Engineer: The target is a PRD domain-containing protein from Bacillales: MDTLLERLEILEKSNVITENAKAICSKVIEQFVDEENASRYSMLITHLAMAVTRIERNETVYSPPDIIMNEVYLSSHFPAAVEKVAMIEKWMNGNFPEEERKFLYMHFVNVLSKP

The starting antibody Fv, with VH and VL each numbered sequentially, is: VH: EVQLLESGGRLVQPGGSLTLSCAASGFHIIVYTMSWLRQAPGKGLEWVSGIGDDDDSTYYAASVKGRFTISRDNSKNTLYLQMNSLTADDTAVYYCAKAAIQFVPLSFFEYWGQGTLVTVSS VL: DIQMTQSPSTLSASVGDRVNITCRASQSVLNELAWYQQKPGKAPKFLMYKASKLETGVPSRFSGSGSGTEFTLTISSLQPDDFATYYCQHSYSSTATFGQGTKVEIK

Predicted starting complex, target first:
């Protein structure tokens, strides 16, 4: 829990992410993360912060590997991942580009697949 | 503007050691997979080592495993390669490179430095 | 490990020619293949990924095709700036592998 928030502080102070990206990620941590699952969210939270920042800076990203996305789409957790991303889009009052959604689906499927 | 600047290449004797540095600007290395690659004179490209965005995941080509150590200092935005037990087969131009895709162990190499020459000879 | 084999090793061509460079993988890599251009004394330049997707700023005369084990880089009308060595590359798990290169020379 504290490690995720500390990482966000470091990234914001270094201007790697924006203040708004930190705020969105803090809300995701509050809603989805607890003591037992915190370590599984590390990559997701960092990537989400970068995705929000890229949108604000009008930057683009490469698509994830197709071999990974094929597995993501076939996961029984994919519908829940779509729902989680849609919730975040509501909180930020905006939509992720397709490439960013793919990365977020990948991360959520990975997190939700662990007990 | 993304820039990578390698330094530290020089002539060393067989069995010697050397540390290479790669200063990054225009992005922060803390959130990207970074790699070292090399090219022996007149030869093709060879991937040498990589360091992941999860801080301590490191990867090595079989030819250098146990002899080379990749590391980074996020506060200086600098990548390092410690090379030990050098042989003539390690003579090459060494490049540092930024991975194209975040949070995937290895991918394609989007940006490259200019290279630094390491020569291992008596 | 996956081996990447390029052909030809050297290709002589004139400005305006259509050239094809092939890359074969020892196992299927689906479409996860990149191409690089390297001029003497310079670092490699990233051209395309996923076998066919051009990097920003790469001229449209460059195209890529293939999947599985066989891939082709095509230059539809060779220009003076295109005389270089071209490499294919695939990453698998925790390693990256390059082809041996194809040098495109002035005829």

All structures and effects on binding here are computed estimates, untested by experiment.

Imagine a version differing only by VH p.Phe103Leu. How would its affinity compare?

Analyst: Predicted affinity is roughly unchanged, so the starting design stays. VH Phe103 rests against target Thr46, His47 and His107, while leucine touches target Met106 and His107. A smaller hydrophobic side chain seems an adequate substitute.

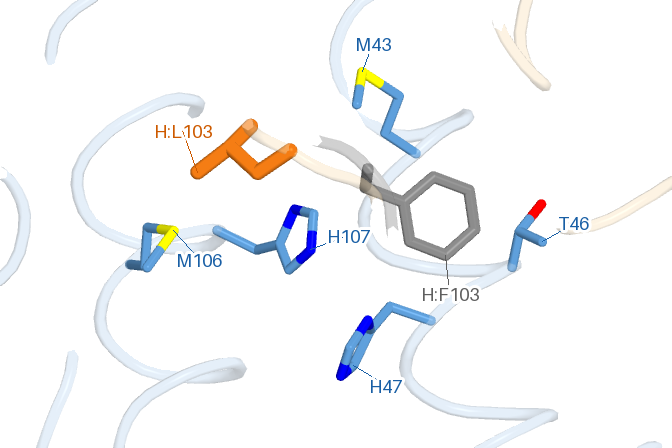
VH p.Phe103Leu, old side chain gray and new orange, with target Met43, Thr46, His47, Met106 and His107 in blue. Only one of the repeated predictions is pictured each time, with dashes for its possible hydrogen bonds; some don't hold up in repeat predictions, and the text doesn't count them.

Engineer: Is binding preserved with VL p.Asn31Thr?

Analyst: Yes, essentially, in the prediction. Asparagine hydrogen-bonds to target Asp66, whereas threonine only grazes it, suggesting that this bond is dispensable. With nothing gained, asparagine stays.

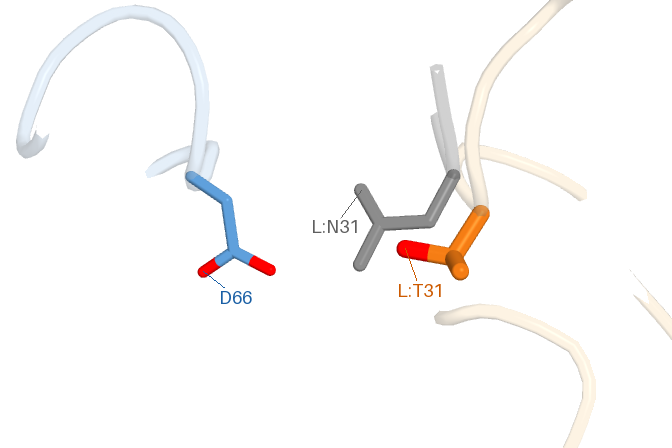
VL p.Asn31Thr with target Asp66.

Engineer: Rank VL p.Glu55Tyr against the running best: which binds more strongly?

Analyst: The running best is predicted to. VL Glu55 lies against target Tyr62 and hydrogen-bonds to it. The replacement cannot be placed reliably, but a bulky ring may be unable to reproduce the carboxylate's bond.

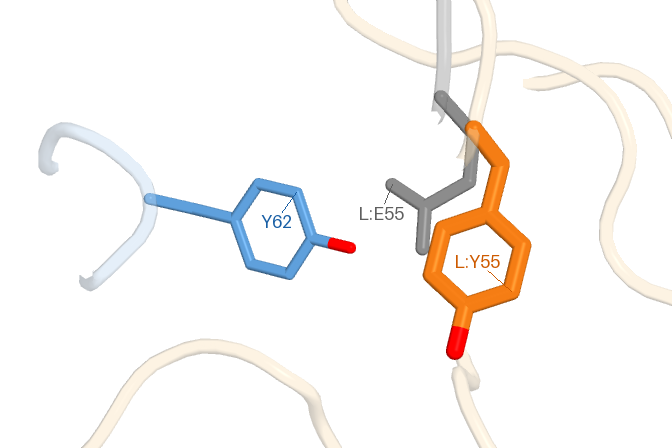
VL p.Glu55Tyr with target Tyr62.

Engineer: Suppose the only mutation is VH p.Asp54Arg. How does affinity compare?

Analyst: It is predicted to be far lower, so aspartate stays. VH Asp54 sits against target Met43, and the arginine variant has no dependable pose. A long, positive side chain may suit this spot poorly in both size and charge.

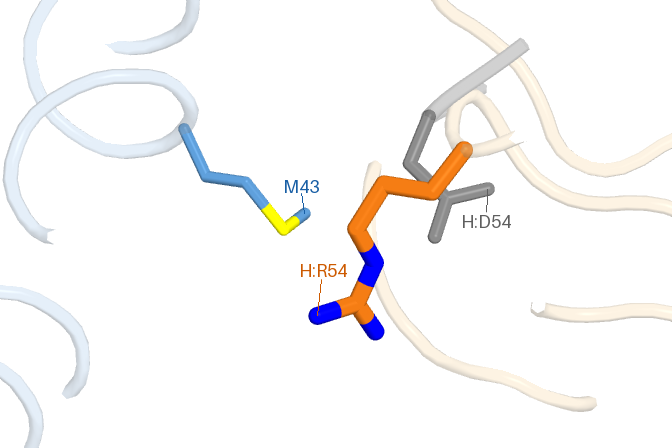
VH p.Asp54Arg with target Met43.

Engineer: Does binding hold up with VH p.Tyr32Lys + p.Ile101Val?

Analyst: No, predicted binding falls, and neither is kept. VH Tyr32 only brushes target Met50, while VH Ile101 nestles against target Tyr62, Pro65 and Phe103. Valine might fill that space less well, but the new arrangement is uncertain and the lysine could equally be responsible.

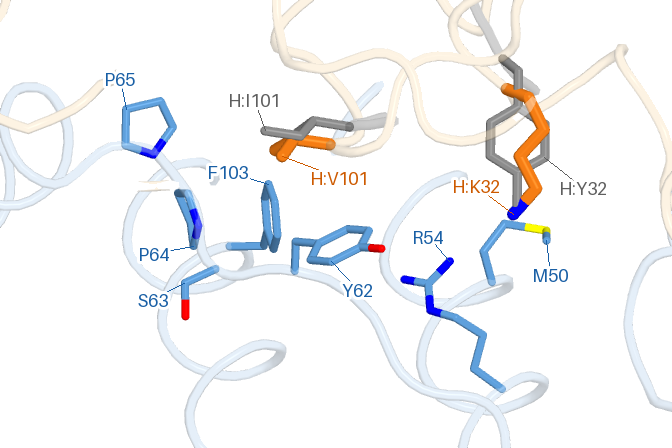
VH p.Tyr32Lys + p.Ile101Val with target residues including Met50, Tyr62, Pro65 and Phe103.

Engineer: Which binds more strongly, VH p.Glu110Ala or the running best?

Analyst: The running best, by prediction. Like VL Glu55, VH Glu110 touches target Tyr62 and hydrogen-bonds to it. The variant's pose is unresolved, though alanine's methyl group cannot make that bond, which plausibly explains the loss.

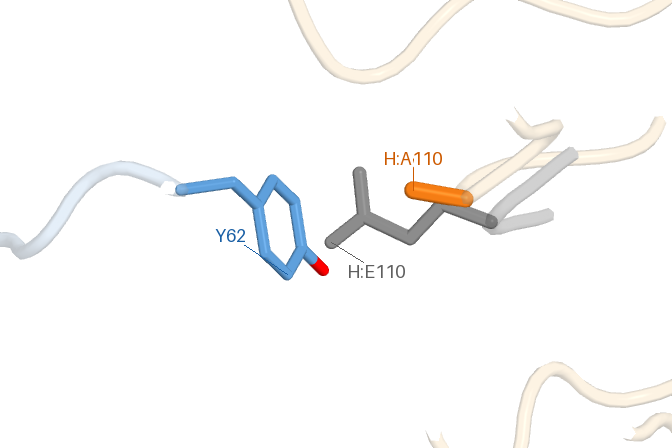
VH p.Glu110Ala with target Tyr62.

Engineer: Picture VH p.Ile101Tyr alone. What happens to affinity?

Analyst: Predicted affinity is far higher, making this the running best. Tyrosine keeps isoleucine's contacts with target Pro65 and Phe103, adds Ser63 and Pro64, and hydrogen-bonds to the Ser63 backbone. A broad ring with a polar tip seems to suit this loop, covering its prolines while reaching its main chain. The gain comes even though VH Gln102 loses its hydrogen bond to target Arg54.

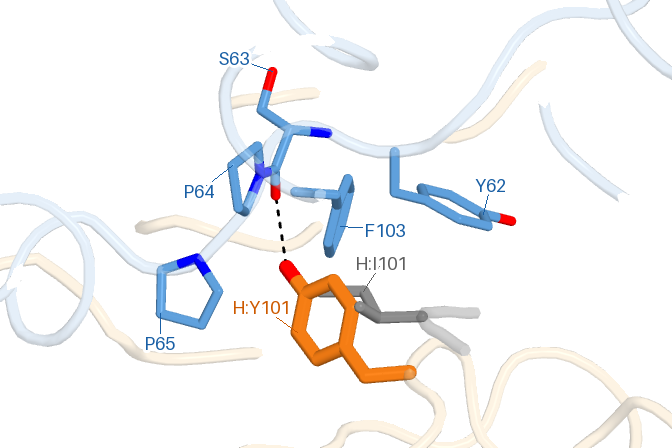
VH p.Ile101Tyr with target Tyr62, Ser63, Pro64, Pro65 and Phe103.

Engineer: Is binding preserved on adding VL p.Glu32Asp?

Analyst: Preserved and improved, in the model, so it carries forward. Glutamate touches target Pro65 and hydrogen-bonds to the Asp66 backbone. Aspartate does both, and also settles against target Asp66 and bonds to the Ile67 backbone. The negative charge of target Asp66 remains close, so the likely benefit is that the shorter side chain fits the backbone better.

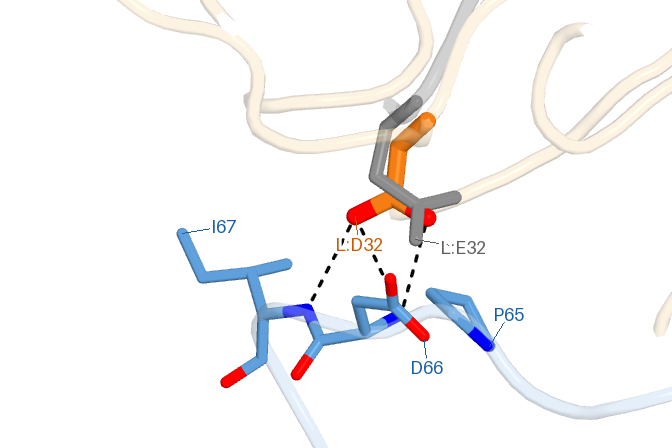
VL p.Glu32Asp with target Pro65, Asp66 and Ile67.

Engineer: How does VH p.Tyr101Phe + VL p.Glu55Gln rank against the running best?

Analyst: The running best is expected to bind far more strongly. Phenylalanine keeps the ring contacts but lacks the hydroxyl that bonds to the target Ser63 backbone. Glutamine still touches and hydrogen-bonds to target Tyr62, but without glutamate's charge. Either loss could matter, and this round cannot separate them.

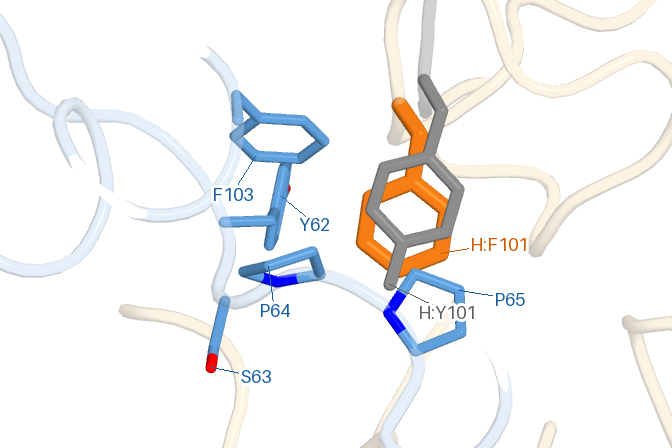
VH p.Tyr101Phe with target Tyr62, Ser63, Pro64, Pro65 and Phe103.

Engineer: Imagine the running best with VH p.Phe103Thr + VL p.Asp32Glu. How would affinity compare?

Analyst: Computed affinity is lower, so both are dropped. VH Phe103 by now contacts target Ile68, Phe103 and Met106; threonine instead meets target Met43 and hydrogen-bonds to His107. VL Glu32 gives up the bond to the target Ile67 backbone. That reverses an earlier gain and probably contributes, leaving threonine's own effect unclear.

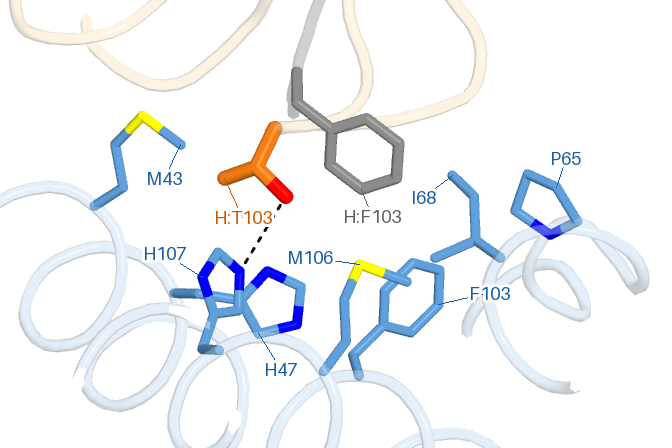
VH p.Phe103Thr with target residues including Met43, Ile68, Phe103, Met106 and His107.

Engineer: Is binding maintained with VH p.Asp54Glu + p.Gln102Glu?

Analyst: No, it is predicted to weaken, and neither stays. VH Glu54 retains hydrogen bonds to target Ser42 and Thr46 and gains a salt bridge to Arg7, but loses aspartate's packing and backbone bond with Met43. VH Glu102 keeps glutamine's contacts with target His47 and Met50 and adds a salt bridge to Arg54. Meanwhile, VH Ile30 and Val31 lose contact with target Leu11. The new charge pairs may not repay the lost packing.

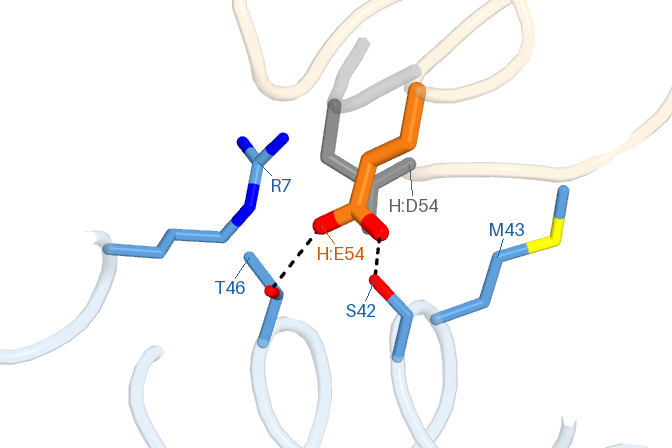
VH p.Asp54Glu with target Arg7, Ser42, Met43 and Thr46.

Engineer: Which is stronger, VH p.Val31Pro + p.Asp54Glu or the running best?

Analyst: Neither; they are modelled as about equal, so the running best stands. Proline keeps valine's contacts with target Leu11 and Met50 but loses Val16 and Thr46. VH Glu54 retains only a hydrogen bond to target Ser42. These thinner contacts do not explain the even result.

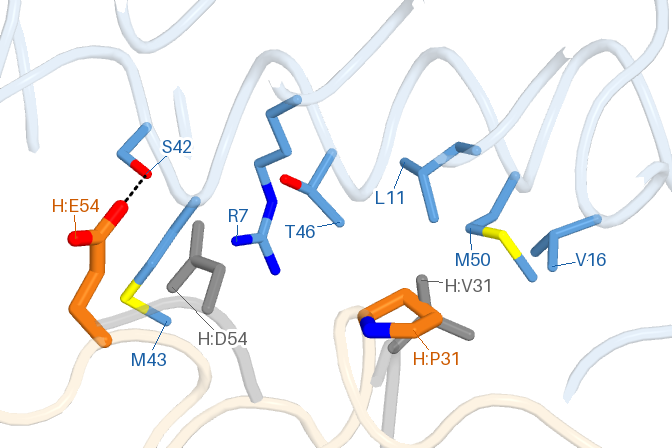
VH p.Val31Pro + p.Asp54Glu with target residues including Leu11, Val16, Ser42, Thr46 and Met50.

Engineer: Suppose the only difference is VH p.Leu106Gly. Where does affinity land?

Analyst: At about the same predicted level, so leucine stays. It touches target Ile68, whereas glycine makes no lasting contact, suggesting that this packing contributes little.

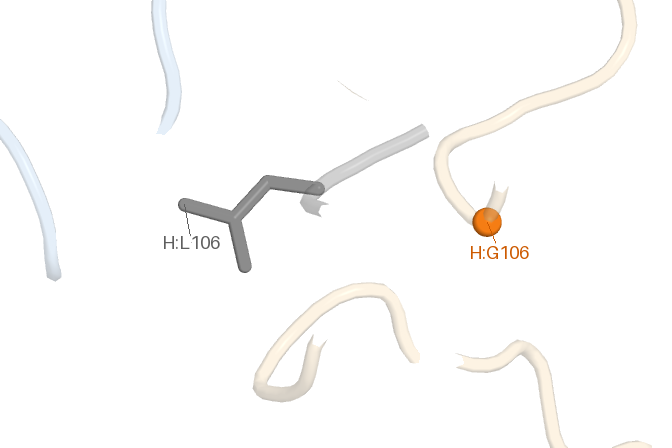
VH p.Leu106Gly, with the old binder overlaid on the new pose and no target residue near enough to draw.

Engineer: Is binding preserved with VH p.Ala100Leu + p.Leu106Ile?

Analyst: It is predicted to improve, and both are kept. VH Leu100 touches target Tyr62, as alanine does, but offers the ring more hydrophobic surface. At VH 106, isoleucine trades target Ile68 for Pro65. Elsewhere, VH Asp54 gains a salt bridge to target Arg7, while VH Ile30 loses its backbone hydrogen bond there. Snugger packing along the target loop may explain the gain, though neither mutation can be credited alone.

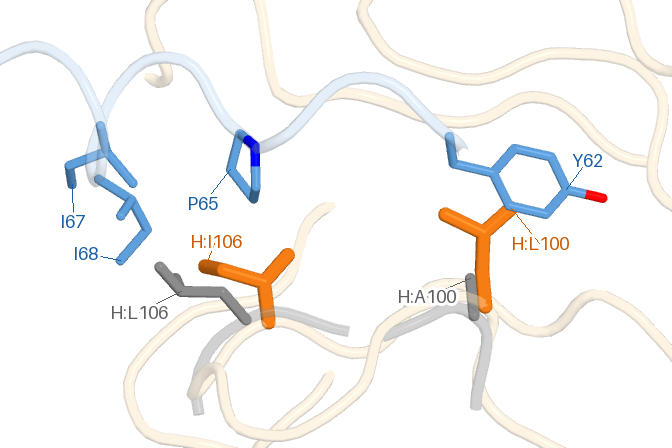
VH p.Ala100Leu + p.Leu106Ile with target Tyr62, Pro65, Ile67 and Ile68.

Engineer: Which design is best overall?

Analyst: The one carrying VH p.Ala100Leu + p.Ile101Tyr + p.Leu106Ile and VL p.Glu32Asp, which is predicted to bind far better than the start: VH: EVQLLESGGRLVQPGGSLTLSCAASGFHIIVYTMSWLRQAPGKGLEWVSGIGDDDDSTYYAASVKGRFTISRDNSKNTLYLQMNSLTADDTAVYYCAKALYQFVPISFFEYWGQGTLVTVSS VL: DIQMTQSPSTLSASVGDRVNITCRASQSVLNDLAWYQQKPGKAPKFLMYKASKLETGVPSRFSGSGSGTEFTLTISSLQPDDFATYYCQHSYSSTATFGQGTKVEIK

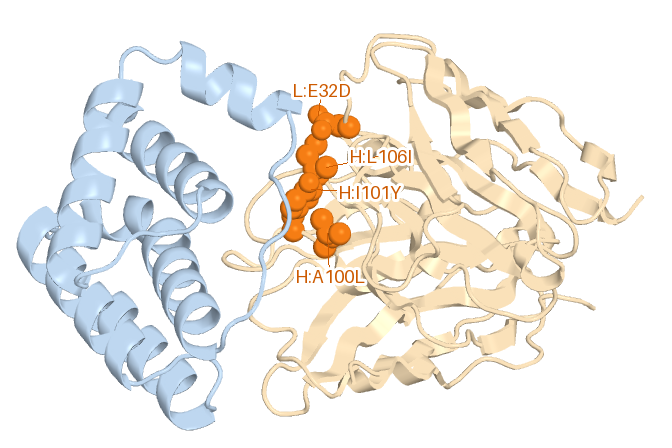
The final complex, target pale blue and binder pale orange, with side chains that differ from the start as orange spheres.

Engineer: What does this target want from a binder?

Analyst: The predictions favor a close fit along target Tyr62 to Ile67, combining packing with backbone hydrogen bonds. That means tyrosine at VH 101, the short aspartate at VL 32, and glutamates at VH 110 and VL 55 to engage target Tyr62. Hydrophobic leucine at VH 100 and isoleucine at VH 106 are favored as a pair. Against the target helices, aspartate is the best-supported choice at VH 54, and VH 103 accepts phenylalanine or leucine.

The predictions disfavor arginine at VH 54, tyrosine at VL 55, alanine at VH 110, and removing the VH Tyr101 hydroxyl together with the VL Glu55 charge. They also suggest caution about adding salt bridges at the expense of existing packing.